# Shaping a minibinder against L-2-amino-thiazoline-4-carboxylic acid hydrolase

A binder at this site has to cover a mostly helical surface where small and hydrophobic residues lie among polar and charged ones. The chemical problem is to bury the greasy parts closely without stranding polar groups away from water. The target is L-2-amino-thiazoline-4-carboxylic acid hydrolase from Leptospiraceae, possibly a single domain of it, and the binder has 77 residues. All structures here are computed, so every binding effect is a prediction rather than a measurement.

Target sequence: MKEGKSEKPIRQLEEIEKEEIRDLLNAGWMTHDAMWFSHCVAEFGIEQTNRINRAAVRSMAAIEAKRIKKLLGMRTVESYDEIRHFVTTGFGLIRGSFMRFEFDFPGDNLFVWNVPRCFAHDGVKRLGQIERYECGIVERIIGWFEALGIGYSIDPAPNGCLMHRQGKCEMIIRLQAS

Starting binder: MEYNFDNYLELVKNIKDQEIKTKLMQLLYLFTFSGLESEEDIEFAEELLEELSDYMSDEEFAIVIDFVESFVKALNQ

Modelled complex:
Amino acid sequence: MKEGKSEKPIRQLEEIEKEEIRDLLNAGWMTHDAMWFSHCVAEFGIEQTNRINRAAVRSMAAIEAKRIKKLLGMRTVESYDEIRHFVTTGFGLIRGSFMRFEFDFPGDNLFVWNVPRCFAHDGVKRLGQIERYECGIVERIIGWFEALGIGYSIDPAPNGCLMHRQGKCEMIIRLQAS
Amino acid sequence: MEYNFDNYLELVKNIKDQEIKTKLMQLLYLFTFSGLESEEDIEFAEELLEELSDYMSDEEFAIVIDFVESFVKALNQ
């Protein structure tokens, strides 16, 4: 008998907290995404997988943005405060506890993004593919902005994996907010 | 061993038994994206290694062991 003696009572669904449900669903999403990515790399190589992954993320992000907008009851996402609320709350809805990114809205139409530890970077590096990897995570954020009609520019350009290329994944995004 | 995961990925591609292929990919995930950060993941990885050793040829399983050893080496850096 290998397992430890667990004496925890069997839990019912209504005893499971919102954060636990969010984390389980997000872990499931990220696990499926990583498995899909890895199978594609094995079958087709990293370069085709990059293109497919980025396209899928961008397409999904547009649908996701509209769903989040509806969920939050927001008629518009145009002003800096509205964009800040949408993004801040949107990240709160979609992140699991294993997603260690940071962001800030310091004013002056700026959105600052920083990833001290990246699930995708670590996994793709351990997969031996980091040199040729093209980041799909930033495509989600870009897809949100584009679906909402928000103009933007990003510095530095998010080519490849910034964590790998530069030692840190940091970006400044200038928004065309009203 | 310096990131010769091409052998592991080629093994996965060429394995025809879907159950073995699935277990190989589960193991890959635990060592890469998961990073073996939980006790449950470590236990699952141990179970997978036992099952794979029973079902794979010695030659094929050596590729799995090489992969595991590469990960252990990387952890010590």
């Amino acid at each position: 008998m290998k397992e430890g003696k667990s004496e925890k009572p069997i839990r019912q669904l209504e005893e499971i907290e919102k954060e636990e449900i969010r984390d389980l669903l997000n872990a499931g999403w990220m696990t499926h995404d990583a498995m899909w990515f890895s199978h594609c790399v094995a079958e087709f190589g990293i370069e085709q997988t990059n293109r497919i992954n980025r396209a899928a993320v961008r397409s999904m992000a547009a649908i996701e943005a509209k769903r989040i907008k509806k969920l939050l009851g927001m008629r518009t996402v145009e002003s800096y405060d509205e964009i800040r609320h949408f993004v801040t709350t949107g990240f709160g809805l979609i992140r699991g506890s294993f997603m260690r990114f940071e962001f800030d809205f310091p004013g002056d139409n700026l959105f600052v993004w920083n990833v001290p530890r990246c699930f995708a970077h670590d996994g793709v590096k351990r997969l031996g593919q980091i040199e040729r990897y093209e980041c799909g995570i930033v495509e989600r954020i870009i897809g949100w902005f584009e679906a909402l009609g928000i103009g933007y520019s990003i510095d530095p350009a998010p080519n490849g994996c910034l964590m790998h290329r530069q030692g840190k994944c940091e970006m400044i995004i200038r928004l065309q907010a009203s | 061993m310096e990131y010769n995961f091409d052998n592991y990925l080629e093994l996965v591609k060429n394995i025809k038994d879907q159950e073995i292929k699935t277990k190989l990919m589960q193991l890959l995930y635990l060592f890469t994206f998961s990073g073996l950060e939980s006790e449950e993941d470590i236990e699952f990885a141990e179970e997978l290694l036992e099952e794979l050793s029973d079902y794979m040829s010695d030659e094929e399983f050596a590729i799995v062991i090489d992969f595991v050893e590469s990960f252990v080496k990387a952890l010590n850096q």

The binder's second helix supplies most of the starting contacts, through K21, M25, L28, Y29, T32 and F33, while its first helix adds F5, L9 and K13. Each mutant is compared with the parent sequence, meaning the best design so far. Changed positions always belong to the binder.

## F to N at position 33, F to D at position 71

This mutant is far less likely to bind, by the model. In the parent sequence, F33 lies against target A34, F119, G123 and V124, while F71 only grazes target R126. The mutant has no reliable pose. Making both rings polar could cost hydrophobic burial, but their effects cannot be separated.

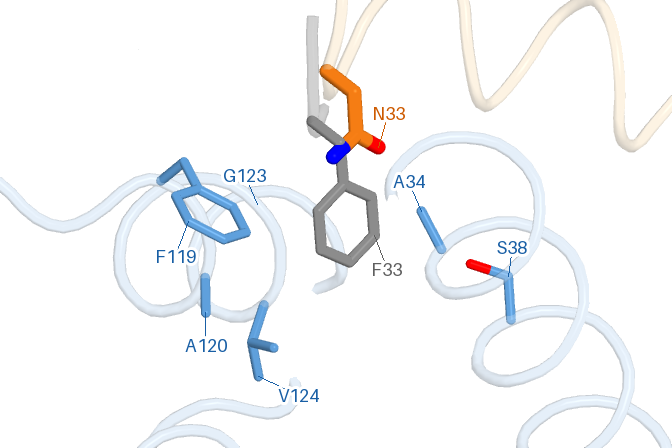
F to N at position 33 near target A34, F119, G123 and V124, with the old side chain gray, the new one orange and the target blue. These views use one predicted model apiece and draw its polar contacts as dashes; only those that persist from model to model count as bonds in the text.

## F to V at position 33

With this change alone, predicted affinity decreases. No dependable pose emerges, but valine is probably too short to cover the patch that F33 occupies. Hydrophobicity by itself seems insufficient.

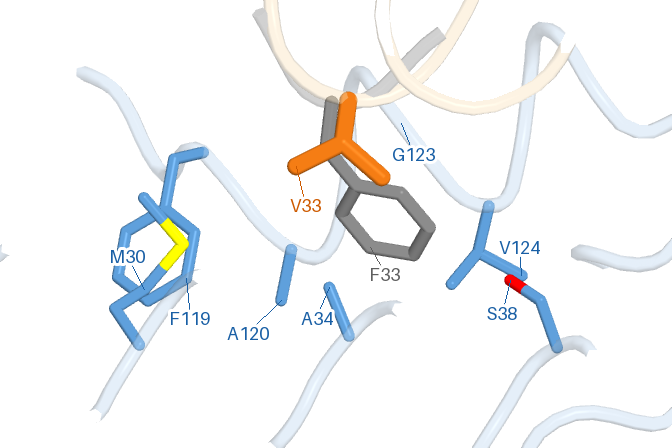
F to V at position 33 beside target A34, F119, G123 and V124.

## F to L at position 33, S to Q at position 34

The pair is predicted to be harmful, and again the binder cannot be placed with confidence. Leucine lacks the broad face of F33, which may matter, although replacing S34, at the fringe of target R126, could also contribute.

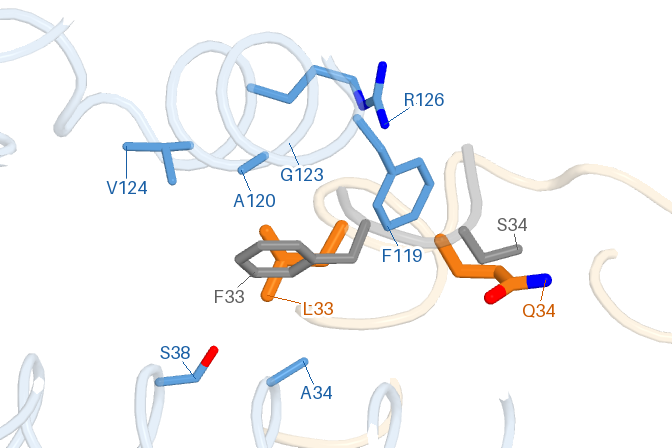
F to L at position 33 and S to Q at position 34, with target A34, F119, V124 and R126.

## F to W at position 33, G to A at position 35

Predicted binding is improved, and this mutant becomes the parent sequence. W33 keeps the phenylalanine's contacts, reaches target F37 and forms a hydrogen bond with target S38. An indole suits this spot, offering both a larger apolar face and an NH donor.

Binder A35 rests on target R126, which glycine hardly reached. Elsewhere, binder V12 meets target A42, and binder E37 loses its salt bridge to target R117. Tryptophan is a plausible source of the gain, but alanine may share the credit.

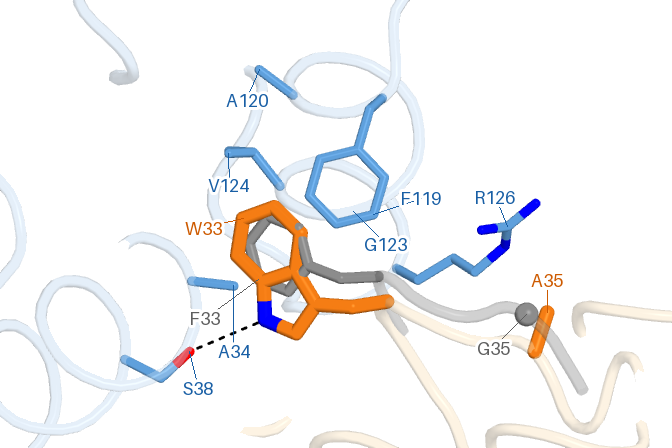
F to W at position 33 and G to A at position 35, with target A34, S38, F119 and R126.

## F to K at position 5, Y to L at position 29

The mutant is predicted to bind worse. K5 still touches target R126, L127 and G128, but brings a positive charge near the arginine. Binder Y29 covers target T31, A34 and M35 and hydrogen bonds to T31, whereas L29 retains only M35. Either change could be responsible.

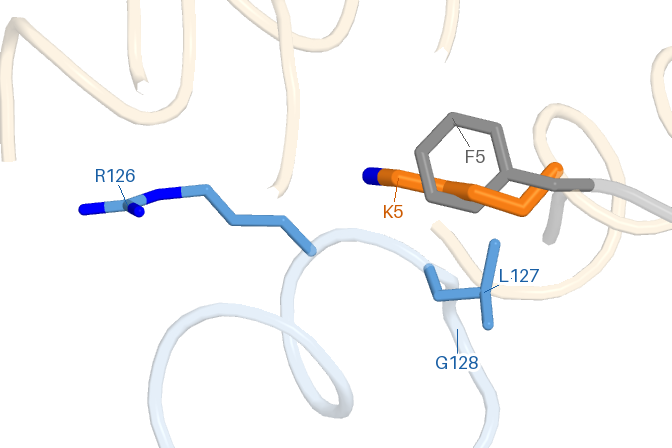
F to K at position 5 beside target R126, L127 and G128.

## W to V at position 33

Predicted affinity decreases sharply, and no credible pose remains. Valine can supply neither the indole's wide contact nor its hydrogen bond to target S38. Made alone, this change is the clearest evidence for the value of W33.

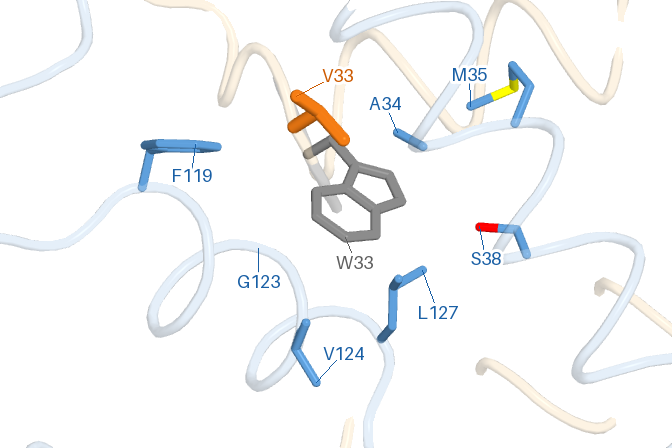
W to V at position 33 among target A34, S38, F119 and V124.

## L to K at position 9

Lysine here is predicted to be harmful. Like leucine, it touches target A42, but its neighbors rearrange. Binder F5 trades target R126 and G128 for V41, binder Y3 picks up R126, and binder V12 leaves A42. A charge may sit poorly at this apolar contact and shift the first helix.

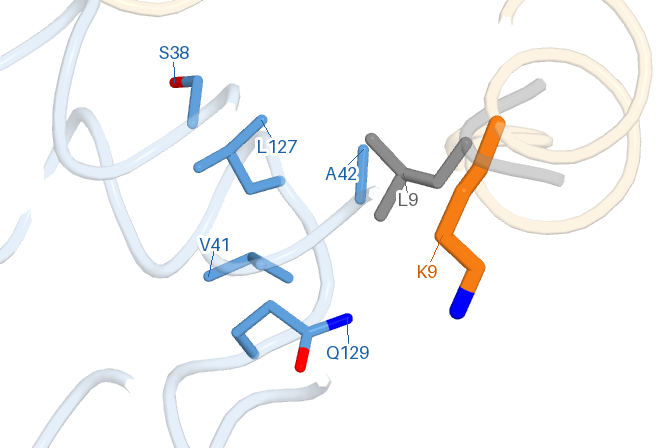
L to K at position 9 near target V41, A42 and L127.

## L to F at position 9, V to Y at position 12, L to M at position 28, E to Y at position 47

Together, these changes reduce predicted binding. F9 extends from target A42 to V41 and L127, Y12 adds packing and a hydrogen bond to target H39, and M28 adds target S38 to its L127 contact. Position 47 stays off the interface. The added contacts do not explain the loss, though crowding is possible.

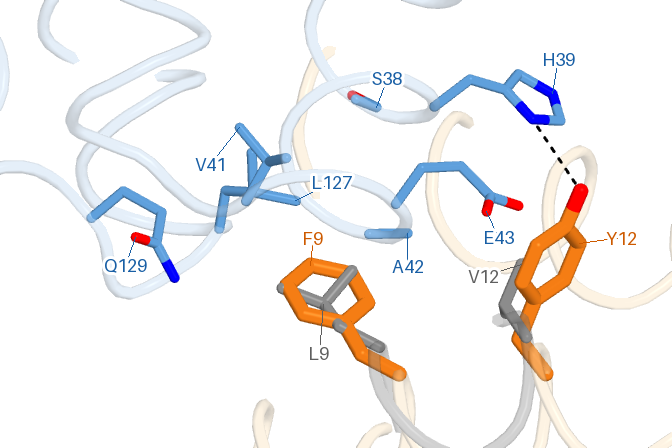
L to F at position 9 and V to Y at position 12, with target H39, V41, A42 and L127.

## L to V at position 9, W to Y at position 33

By the model, this mutant is less likely to bind. V9 keeps target A42. Y33 holds target A34, F119 and G123 and gains L127, but gives up F37, V124 and the S38 hydrogen bond. The first helix's contacts shift, and the salt bridge from binder E37 to target R117 returns. Tyrosine may fit less well than tryptophan, though valine could also contribute.

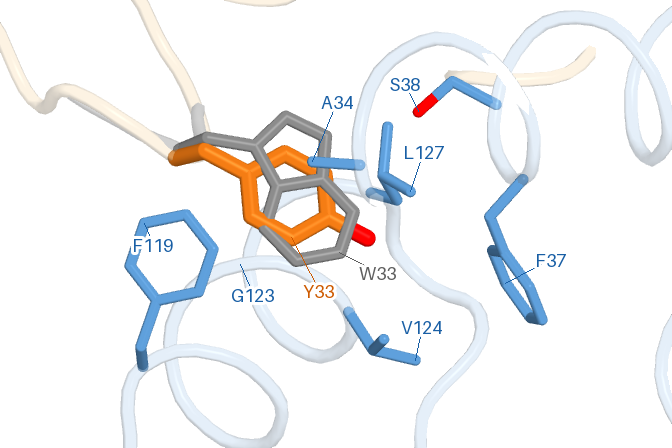
W to Y at position 33 with target A34, F37, S38, F119 and V124.

## F to V at position 5

Predicted affinity increases, so V5 joins the parent sequence. Where F5 spans target R126, L127 and G128, valine touches only L127, and binder V12 also loses target A42. These losses do not account for the gain. Perhaps a compact apolar group lets the helix settle more easily.

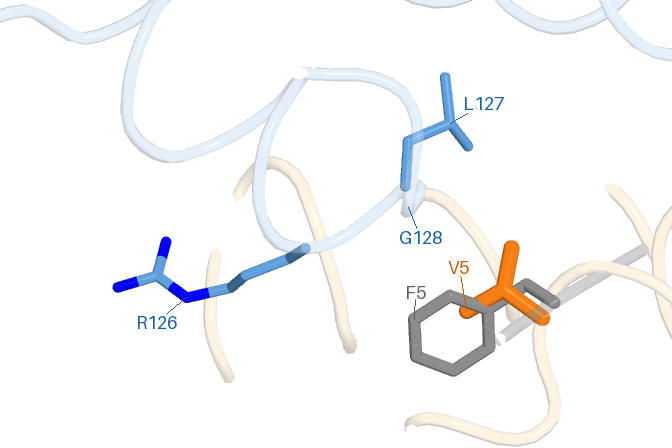
F to V at position 5 next to target R126, L127 and G128.

## M to A at position 1, Y to V at position 3

Predicted binding is essentially unchanged, and the parent sequence stays. A1 loses the methionine's faint contact with target G128, and V3 only brushes target R126, on which Y3 rests. These terminal contacts appear dispensable.

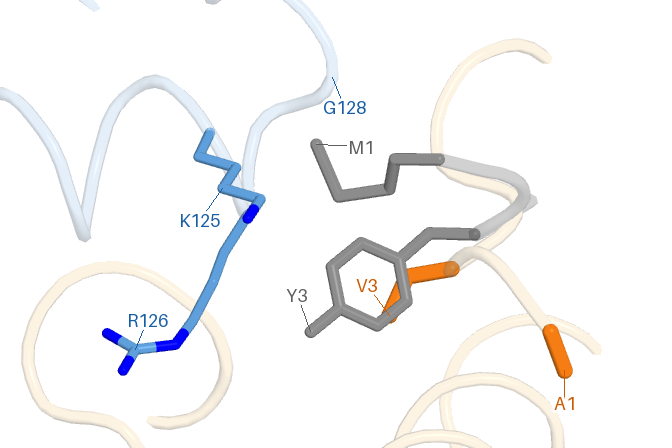
M to A at position 1 and Y to V at position 3 near target K125, R126 and G128.

## A to E at position 74

The change is predicted to be harmless but brings no gain, and is not kept. Neither side chain at this fourth-helix position engages the target steadily, which probably explains why a charge is tolerated.

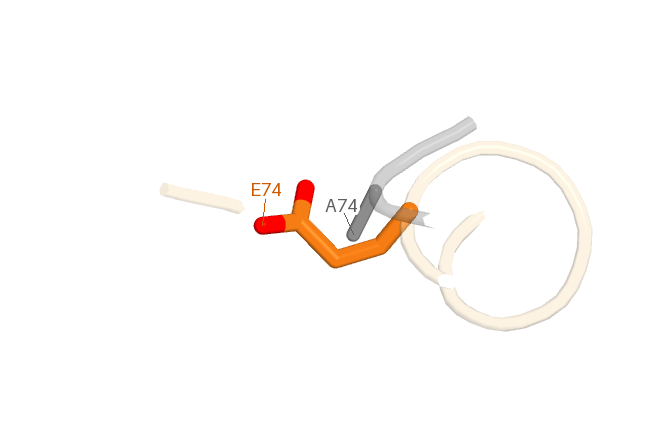
A to E at position 74, with no target residue close enough to draw.

## Y to F at position 3, M to F at position 25

This pair is predicted to bind worse. F3 preserves the contact with target R126. F25 keeps the methionine's partners, target M35, S38 and H39, and reaches A42, while binder L9 loses A42. The rigid ring may displace its neighbor, but position 25 is not tested alone.

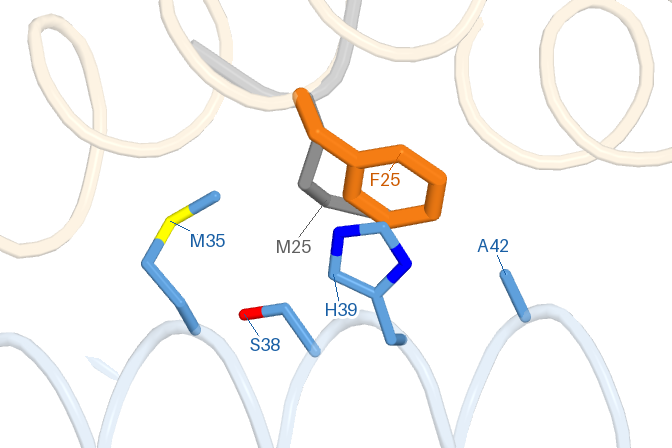
M to F at position 25 against target M35, S38, H39 and A42.

## Y to H at position 3, F to E at position 31, W to M at position 33, F to M at position 71

Predicted binding is greatly reduced. M33 keeps target A34, G123 and V124 but loses F37, F119, A120 and the S38 hydrogen bond. H3 and binder A35 come off target R126, binder M25 gains target A42, and positions 31 and 71 remain marginal to R126. Losing the indole is a likely cause, although a charge in place of F31 might also disturb the binder's fold.

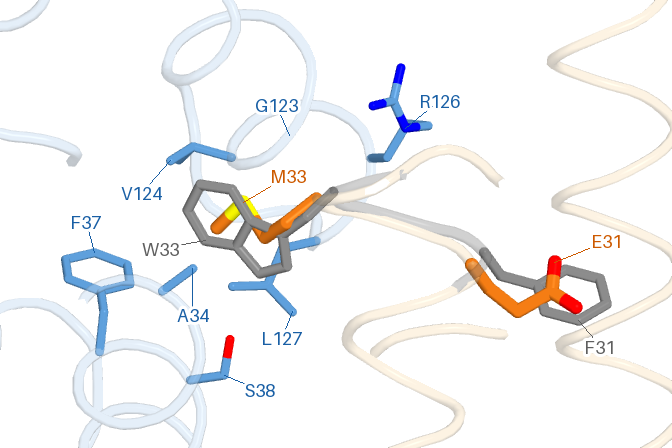
W to M at position 33 and F to E at position 31, with target A34, F37, S38 and R126.

## Y to S at position 55

Predicted affinity holds about level, so the parent sequence is retained. Neither the ring nor the serine on the third helix makes lasting contact with the target.

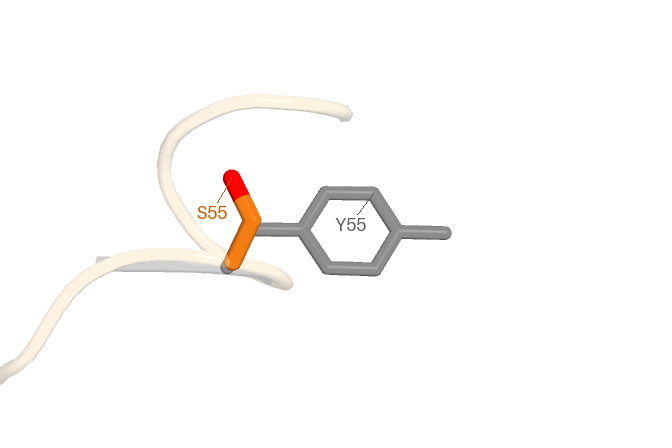
Y to S at position 55, with no target residue near enough to show.

## E to N at position 2

This change is predicted to be neutral and is not adopted here. Position 2 has no stable target contact with or without its charge. Binder K13 gains a contact with target A42, with no evident benefit.

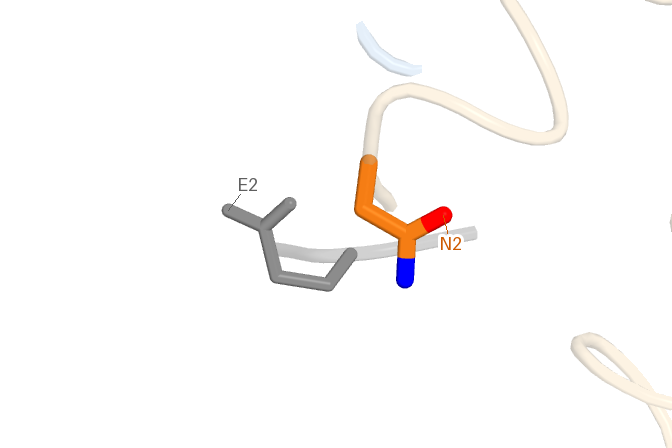
E to N at position 2, with no target residue within drawing range.

## E to N at position 2, N to R at position 7, I to M at position 15, F to M at position 71

This mutant is more likely to bind, by the model, and all four changes are kept. M71 lies against target R126, which F71 only skims, and binder L75 joins it as binder A35 withdraws. Binder K13 meets target A42, N2 just reaches target G128, and positions 7 and 15 stay clear of the target.

Flexible methionine may fit along the arginine's aliphatic stem. However, its effect is never isolated, and N2 alone makes no predicted difference, so the gain belongs to the combination.

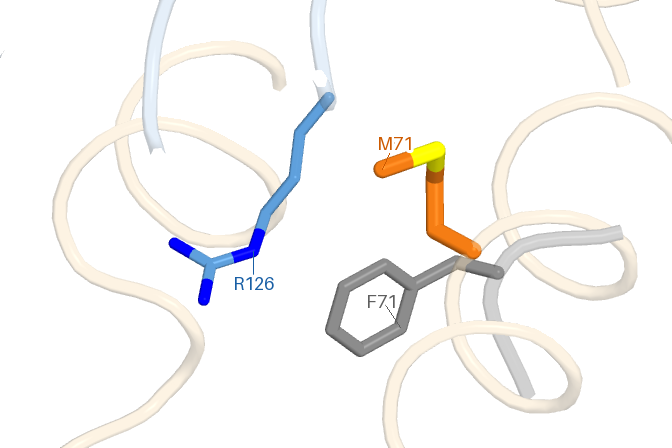
F to M at position 71 beside target R126.

## The final design

That last mutant is the best overall, with a confidently modeled interface, and is predicted to bind far better than the start. It carries N2, V5, R7, M15, W33, A35 and M71.

Final binder: MNYNVDRYLELVKNMKDQEIKTKLMQLLYLFTWSALESEEDIEFAEELLEELSDYMSDEEFAIVIDFVESMVKALNQ

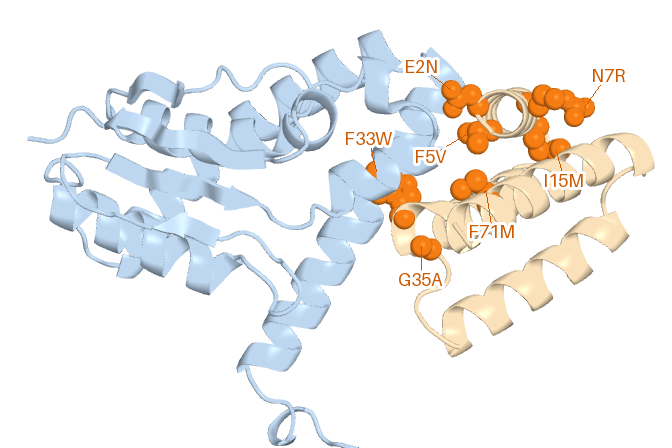
The final complex, with the target pale blue, the binder pale orange and side chains that differ from the start as orange spheres.

## What this target wants from a binder

Above all, the predictions favor tryptophan at binder position 33, covering target A34, F37, F119, G123 and V124 and hydrogen bonding to S38. Every mutant with a nonaromatic residue there is predicted to bind worse than its parent sequence, as is the one with tyrosine, though most carry other changes too.

Around this anchor, the favored design sets modest apolar side chains, binder V5, L9 and L28, against target L127. Binder Y29 hydrogen bonds to target T31, flexible M25 lies on target S38 and H39, and binder K21 pairs with target E43, with K13 alongside. Binder T32, M71 and L75 surround target R126, with T32 adding a backbone hydrogen bond. Several of these positions are never varied, so their roles rest on the modeled structure alone.

The predictions argue against shrinking position 33, placing lysine at position 9 or restoring the ring at position 5. More tentatively, they discourage losing Y29 or adding bulky rings near target H39 and A42, where extra contacts bring no predicted benefit. Positions 1, 2, 3, 55 and 74 appear tolerant.